Recognition of a threonyl-tRNA synthetase editing domain by a nanobody

The target was a protein containing a threonyl-tRNA synthetase editing domain, and the sequence used may represent only one domain of it. Its binding site was built mostly of beta strands, together with a short acidic stretch of loop.

Target sequence: MKLLMFDTNEFWYKPFQKTLETAQTAVDEAAFADSLVIFVNVEEEDELQKDKSIRKAAENILWLAKKTGRTKVVLHSFAHLSESKSGIGFAEAALQGIRDRLAAKGLTVAITPFGYFLEFKIHVKGESLAKVWKSV

Starting nanobody: QVQLQESGGGLVQPGGSLRLSCAASGSVSYIFLMGWYRQDPGKGRELVALIRSFGSTDYAGSVKGRFTISRDNAKNTVYLEMSSLKPEDTAVYYCNAKGVSRDFENLEFWGQGTQVTVSS

The predicted pose of the binder on its target:
Amino acid sequence: MKLLMFDTNEFWYKPFQKTLETAQTAVDEAAFADSLVIFVNVEEEDELQKDKSIRKAAENILWLAKKTGRTKVVLHSFAHLSESKSGIGFAEAALQGIRDRLAAKGLTVAITPFGYFLEFKIHVKGESLAKVWKSV
Amino acid sequence: QVQLQESGGGLVQPGGSLRLSCAASGSVSYIFLMGWYRQDPGKGRELVALIRSFGSTDYAGSVKGRFTISRDNAKNTVYLEMSSLKPEDTAVYYCNAKGVSRDFENLEFWGQGTQVTVSS
């Protein structure tokens, strides 16, 4: 699983195009202030490691939340961080598993709409810890 | 809590112009989207125009080229410049704001509305 983690002043998205027939039909744009934004590539190998990859991803995000003092996290499925990607159903369940682990630690967590191409704008902070890459 | 106050409505002849204003007050939410909706009696509210905190805009097809939305970030105020007004533009115009709370709850606020009447 690949994580590209941003400490942001602002993240905005708008649904551009539905990519799954089962995706919700009334998905609106949203924005988030003062949040970690995590681009998550769930990989084929993660289907073999299952809960281990989910746990390690959550541990890395929690580490960054503590280092930055952020309590708000936005998870975004982004299958362009490596050559490998999992099945869609597993990817969605993995992000939900990460959310549930982070919420159990007292973080406020959102997941961007699944089954859409999103237009987005992101204001990443200048600090070195504002851009963190992790492979788990 | 956010409060929205519209102004600038009134009676105008076809082909005329009006400027609507919406002032946002309050301090508890991050507001990223403001705009105008309009409503005929017995119908739902329809989108007229939107503007985002970073200046991106959207318009309904029926008003594109005739209406212009703008904002003054210093005053937390949004404006709708309406020109070439038609009888079909007659409606109650509502200011709308969308934001997010500290707990990631989506928030939506409405003004009380201002009447625009386009009549001979």

Nothing was measured at the bench: all structures and outcomes here were predicted by computation. Residues are numbered sequentially along each chain, not by an antibody scheme.

In the starting design, CDR1 residues Y30, F32 and L33 lay against target E10, W12 and the stretch from E29 to A33. In CDR2, F54 rested on target W12 and K121, while R52 and D58 formed salt bridges with target E29 and K14, respectively. In CDR3, K98 paired with target D28, and F104 occupied a largely nonpolar patch formed by the target's own F32, K72 to V74, and T108 to A110. Each mutant was made from the best design so far, and its edits were carried forward only if it improved on that design.

The F104Y mutant, altered in CDR3, was predicted to lose binding strength against the starting design. Tyrosine kept most of the patch and added a hydrogen bond to target S35, but lost target V73. The new bond may not have repaid the cost of moving a hydroxyl out of water.

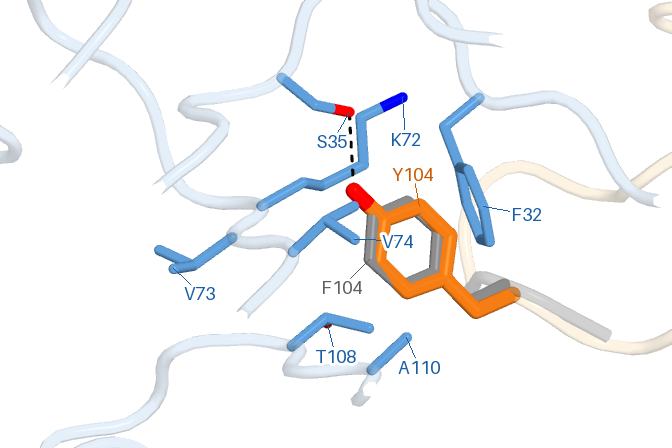
F104Y near target F32, S35 and K72, with the old side chain in gray, the new one in orange and target residues in blue. Throughout, dashed lines are the polar contacts of just the one model drawn; the discussion ignores those that don't recur across predictions.

The CDR1 mutant with S29D and Y30H showed better predicted binding, and both edits were kept. Position 29 made no lasting contact before or after. H30 gave up the tyrosine's hydrogen bond to target E10 and its packing there and on A31 and A33, while binder V100 gained contact with target A30. These contacts did not readily explain the gain.

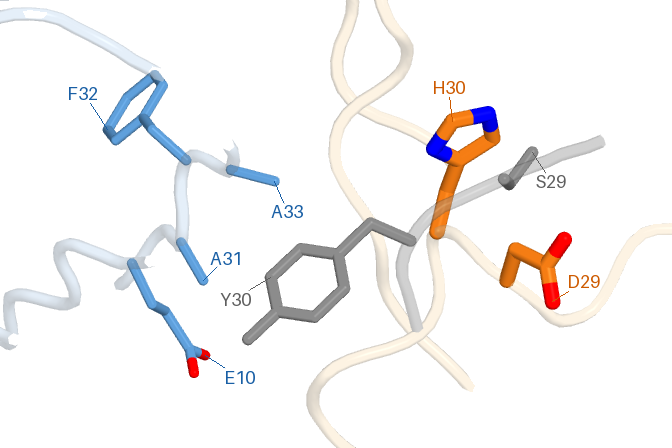
Y30H and S29D with target E10, A31, F32 and A33.

F32W, F54L and F104S, one edit in each CDR, seemed to diminish predicted affinity greatly. W32 retained the old ring's partners, but L54 left target W12 for E10 and made a backbone hydrogen bond to K121. S104 only grazed target K72 and T108. H30 reached target E10 and A33, while L33 and V100 lost their packing. The loss of nonpolar surface was a plausible cause, though no single edit could be blamed.

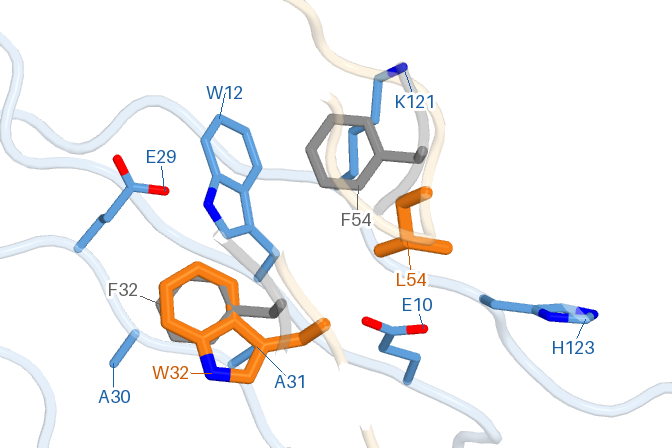
F32W and F54L near target E10, W12, E29 and K121.

The pair F32M and R102H, set against the best design so far, fell far short in the prediction. M32 touched target E10 and A31 but no longer W12, E29 or A30. In CDR3, H102 settled against target K72, which arginine had only brushed. The salt bridge from K98 to target D28 also disappeared, so the damage may have spread beyond the edited positions.

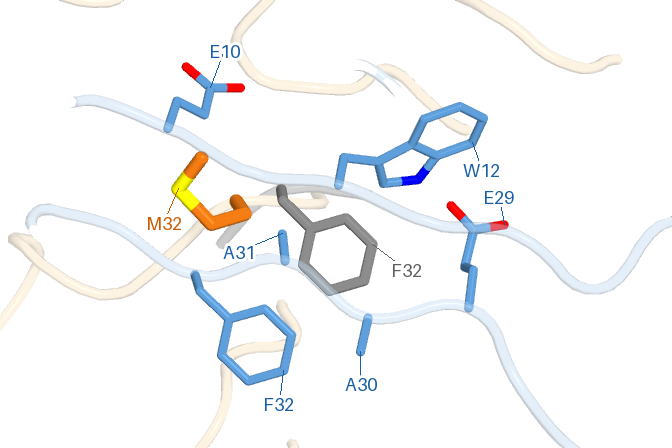
F32M near target E10, W12 and E29 to F32.

With R52D and D58N in CDR2, the target was predicted to be engaged far worse than by the best design so far. The mutant could not be placed reliably, so its contacts were unknown. The edits removed the charges that had paired with target E29 and K14, and D52 may also have repelled E29.

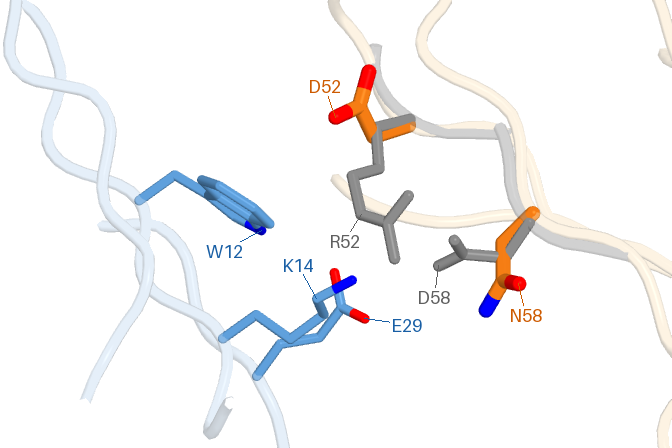
R52D and D58N, laid onto the earlier design's pose, with target W12, K14 and E29.

The binder with F104V was predicted to underperform the best design so far. Valine made no stable contact with the patch that phenylalanine had covered, and V100 lost target A30. Although nonpolar, valine was probably too short to reach the surface.

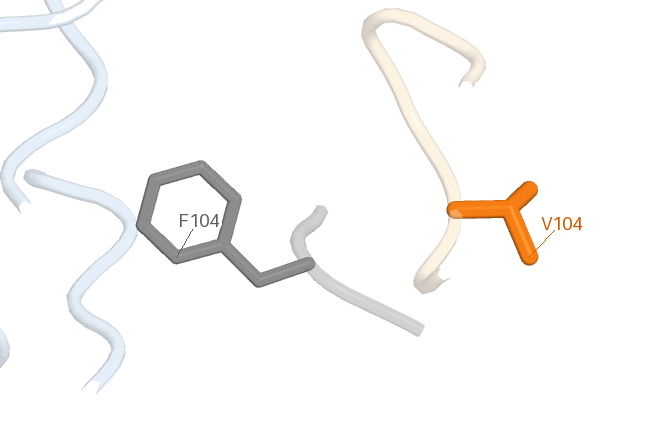
F104V, with the old binder laid onto the new pose and no target residue near enough to draw.

The F32W mutant roughly kept the predicted strength of the best design so far. Like phenylalanine, tryptophan lay on target W12 and E29 to A31. H30 and S53 gained hydrogen bonds to target E10, while D58 lost its salt bridge and L33 and V100 their packing. The larger ring apparently fitted without net benefit and was not retained.

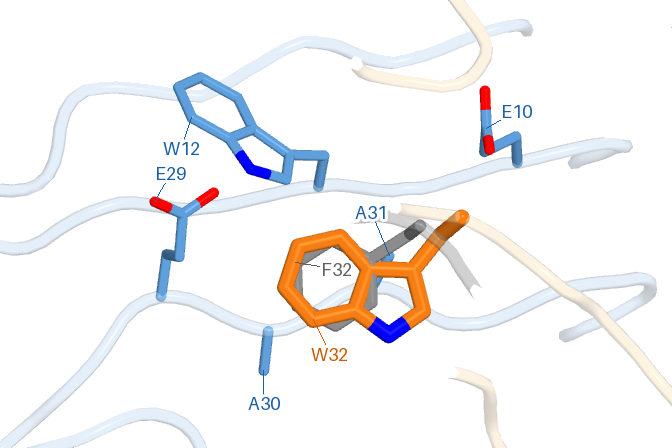
F32W near target E10, W12 and E29 to A31.

The mutant with F54Y and R102G showed much poorer predicted binding. Y54 still rested on target W12 and K121, G102 had only a glancing contact with K72, and binder V100 lost target A30. Such modest changes did not account for so large a drop.

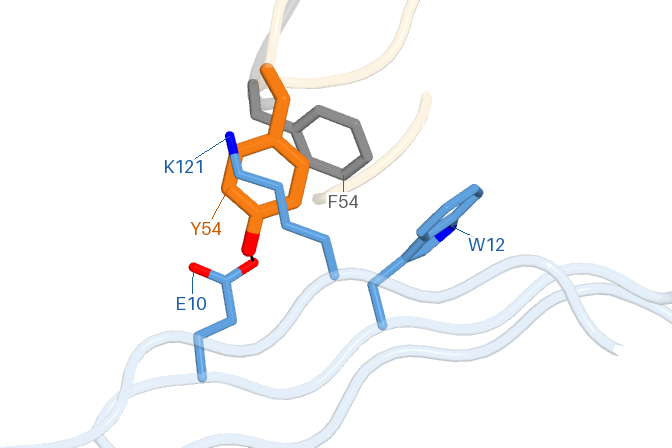
F54Y with target E10, W12 and K121.

R52Y with F104Y appeared to diminish computed affinity. Y52 stayed on target W12 but replaced the salt bridge to E29 with a hydrogen bond. Y104 again bonded to target S35, this time losing V73 and V74. Among other shifts, D29 gained a salt bridge and D58 lost one. Since F104Y had been unfavorable alone, the effect of R52Y remained uncertain.

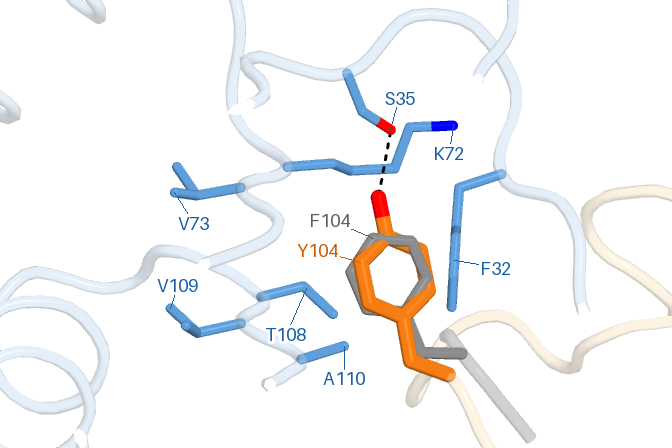
F104Y near target F32, S35, K72 and T108 to A110.

F54Y alone ranked far below the best design so far in predicted binding. Either ring lay against target W12 and K121, so the contacts offered no explanation, although a poorly accommodated hydroxyl was one possibility. This edit was evidently enough to cause a large loss without R102G.

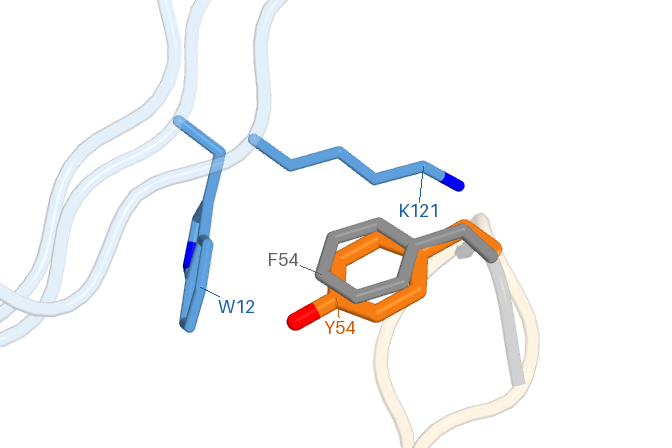
F54Y with target W12 and K121.

With F104L in place, the modelled target was engaged better than by the best design so far, and the edit was kept. Leucine held target F32, K72 and T108 to A110 while releasing V73 and V74. D29 gained a salt bridge to target K72, and H30 reached target E10 and A31. In exchange, binder F32, D58 and V100 lost target W12, K14 and A30, respectively. Longer than valine and smaller than phenylalanine, leucine may have reached the patch while letting CDR1 settle closer.

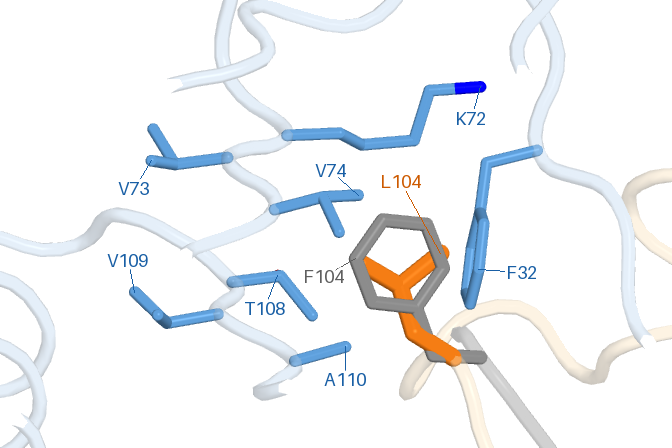
F104L with target F32, K72 to V74 and T108 to A110.

The binder with F32W and L33R in CDR1 and V100Y in CDR3 was expected to bind less well than the best design so far. W32 reached target W12, R33 formed salt bridges with D28 and E29, and Y100 spread from target F32 onto E10, A31 and A33. D58 regained target K14, but D29 and H30 lost their recent contacts. Y100 may have displaced H30, since it took over the hydrogen bond to target E10.

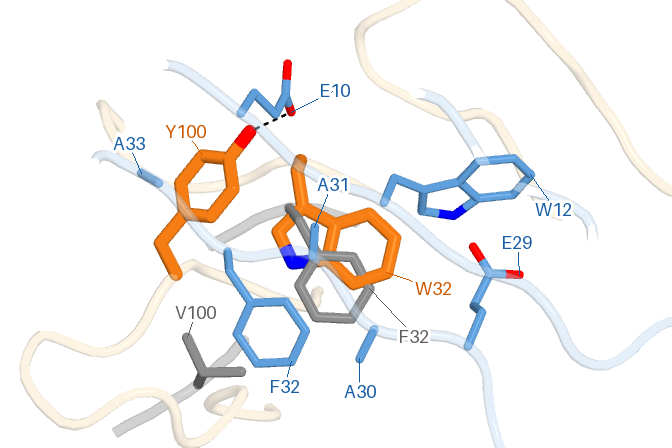
F32W and V100Y with target E10, W12 and E29 to A33.

The R102Y mutant held about the same predicted strength as the best design so far and was not adopted. Both side chains merely skimmed target T108, suggesting that this CDR3 position lay at the margin of the interface.

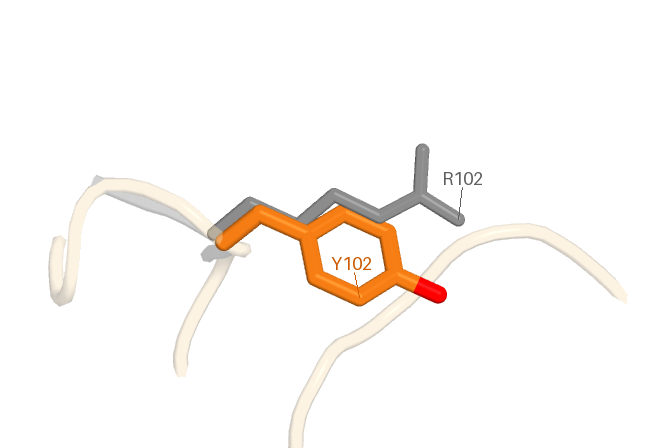
R102Y, with no target residue near enough to draw.

The CDR3 mutant with V100I, R102Y and N106P showed better computed binding, and all three edits were carried forward. I100 lay on target F32 as valine had, Y102 skimmed T108, and P106 lost the asparagine's faint contact with target A30. Isoleucine may have packed more fully, or proline may have stiffened the loop, but neither edit was tried alone.

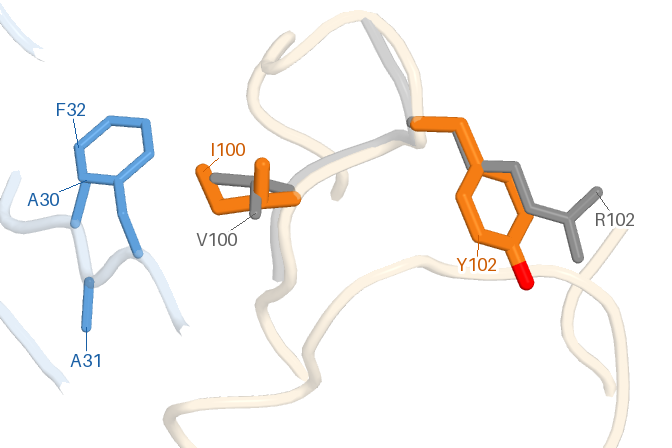
V100I and R102Y with target A30, A31 and F32.

F32H with F54T seemed to reduce predicted affinity sharply. No trustworthy arrangement of the complex emerged. The two phenylalanines had covered target E29 to A31, W12 and K121, and smaller, more polar side chains probably could not replace that packing.

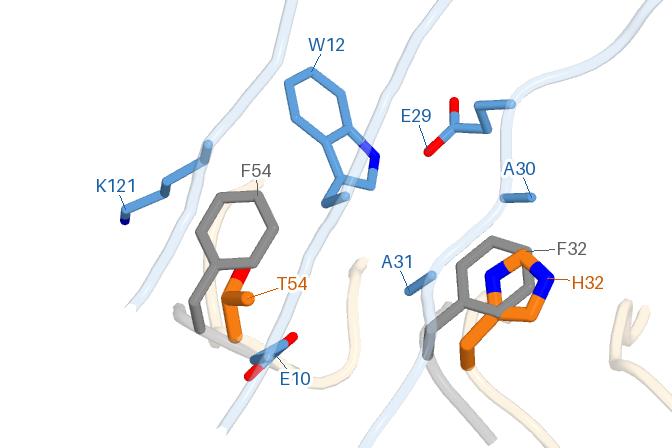
F32H and F54T with target E10, W12, E29 to A31 and K121.

The combination of H30F, L33I and I100V was predicted to trail the best design so far by a wide margin. F30 covered target A31 to A33 and touched E10, but could not form histidine's hydrogen bond to it. I33 and V100 kept their partners, target E29 and F32, while D29 lost its packing on target K72. A nonpolar ring beside the E10 carboxylate may have been costly, though the other edits could also have contributed.

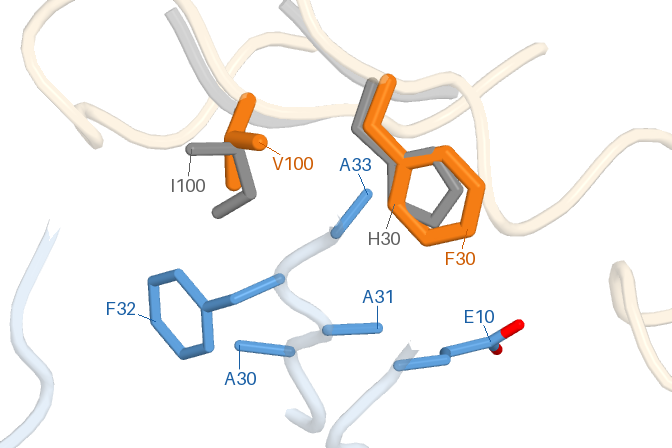
H30F and I100V with target E10 and A30 to A33.

With L33I and I100Q, predicted engagement of the target was worse than for the best design so far. I33 still touched target E29 and Q100 target F32, but L104 lost target V109. A polar amide may have suited the aromatic surface poorly, or the different branching of I33 may have altered the fit.

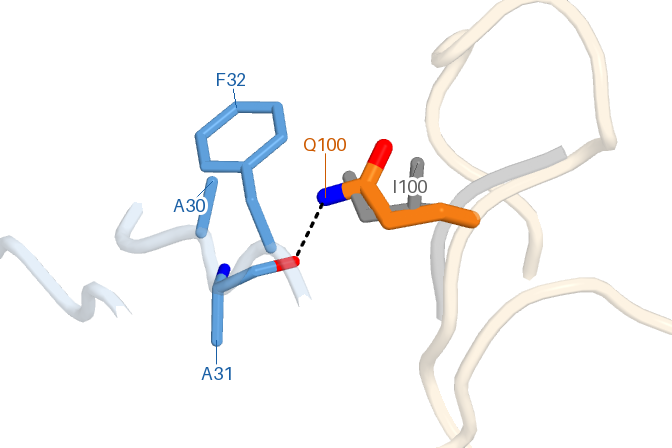
I100Q with target A30, A31 and F32.

The best design overall carried S29D, Y30H, V100I, R102Y, F104L and N106P. It was predicted to bind far better than the starting nanobody, and its interface was modelled with confidence.

Final sequence: QVQLQESGGGLVQPGGSLRLSCAASGSVDHIFLMGWYRQDPGKGRELVALIRSFGSTDYAGSVKGRFTISRDNAKNTVYLEMSSLKPEDTAVYYCNAKGISYDLEPLEFWGQGTQVTVSS

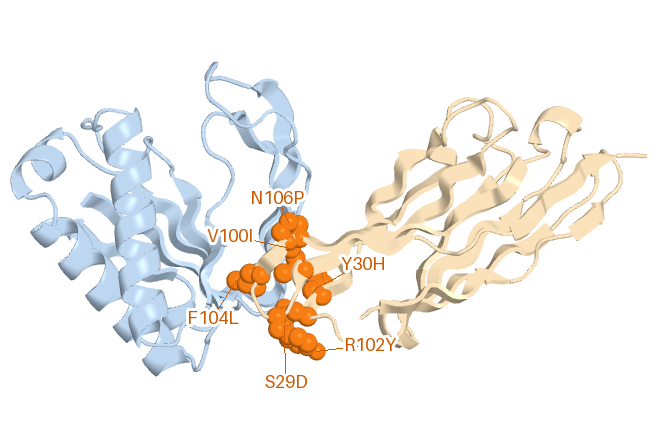
The final complex, with the target in pale blue, the binder in pale orange and side chains that differ from the start as orange spheres.

Against this target, the predictions favored well-fitted nonpolar side chains surrounded by complementary charges. The core comprised phenylalanine at binder position 54 on target W12 and K121, phenylalanine or tryptophan at 32 over target E29 to A31, and leucine at 104 on the patch around target F32. Binder L33 and I100 added packing, though their separate contributions were not established. Around them, binder D29, R52 and K98 paired with target K72, E29 and D28, respectively, and H30 and S53 hydrogen-bonded to target E10. Position 102 accepted either arginine or tyrosine.

The predictions disfavored tyrosine at 54 or 104 and a side chain as short as valine at 104. On the weaker evidence of combined edits, they also argued against methionine or histidine at 32, phenylalanine at 30, isoleucine or arginine at 33, tyrosine or glutamine at 100, and reversal of the charge at 52. Added hydrogen bonds and salt bridges did not by themselves ensure better predicted binding.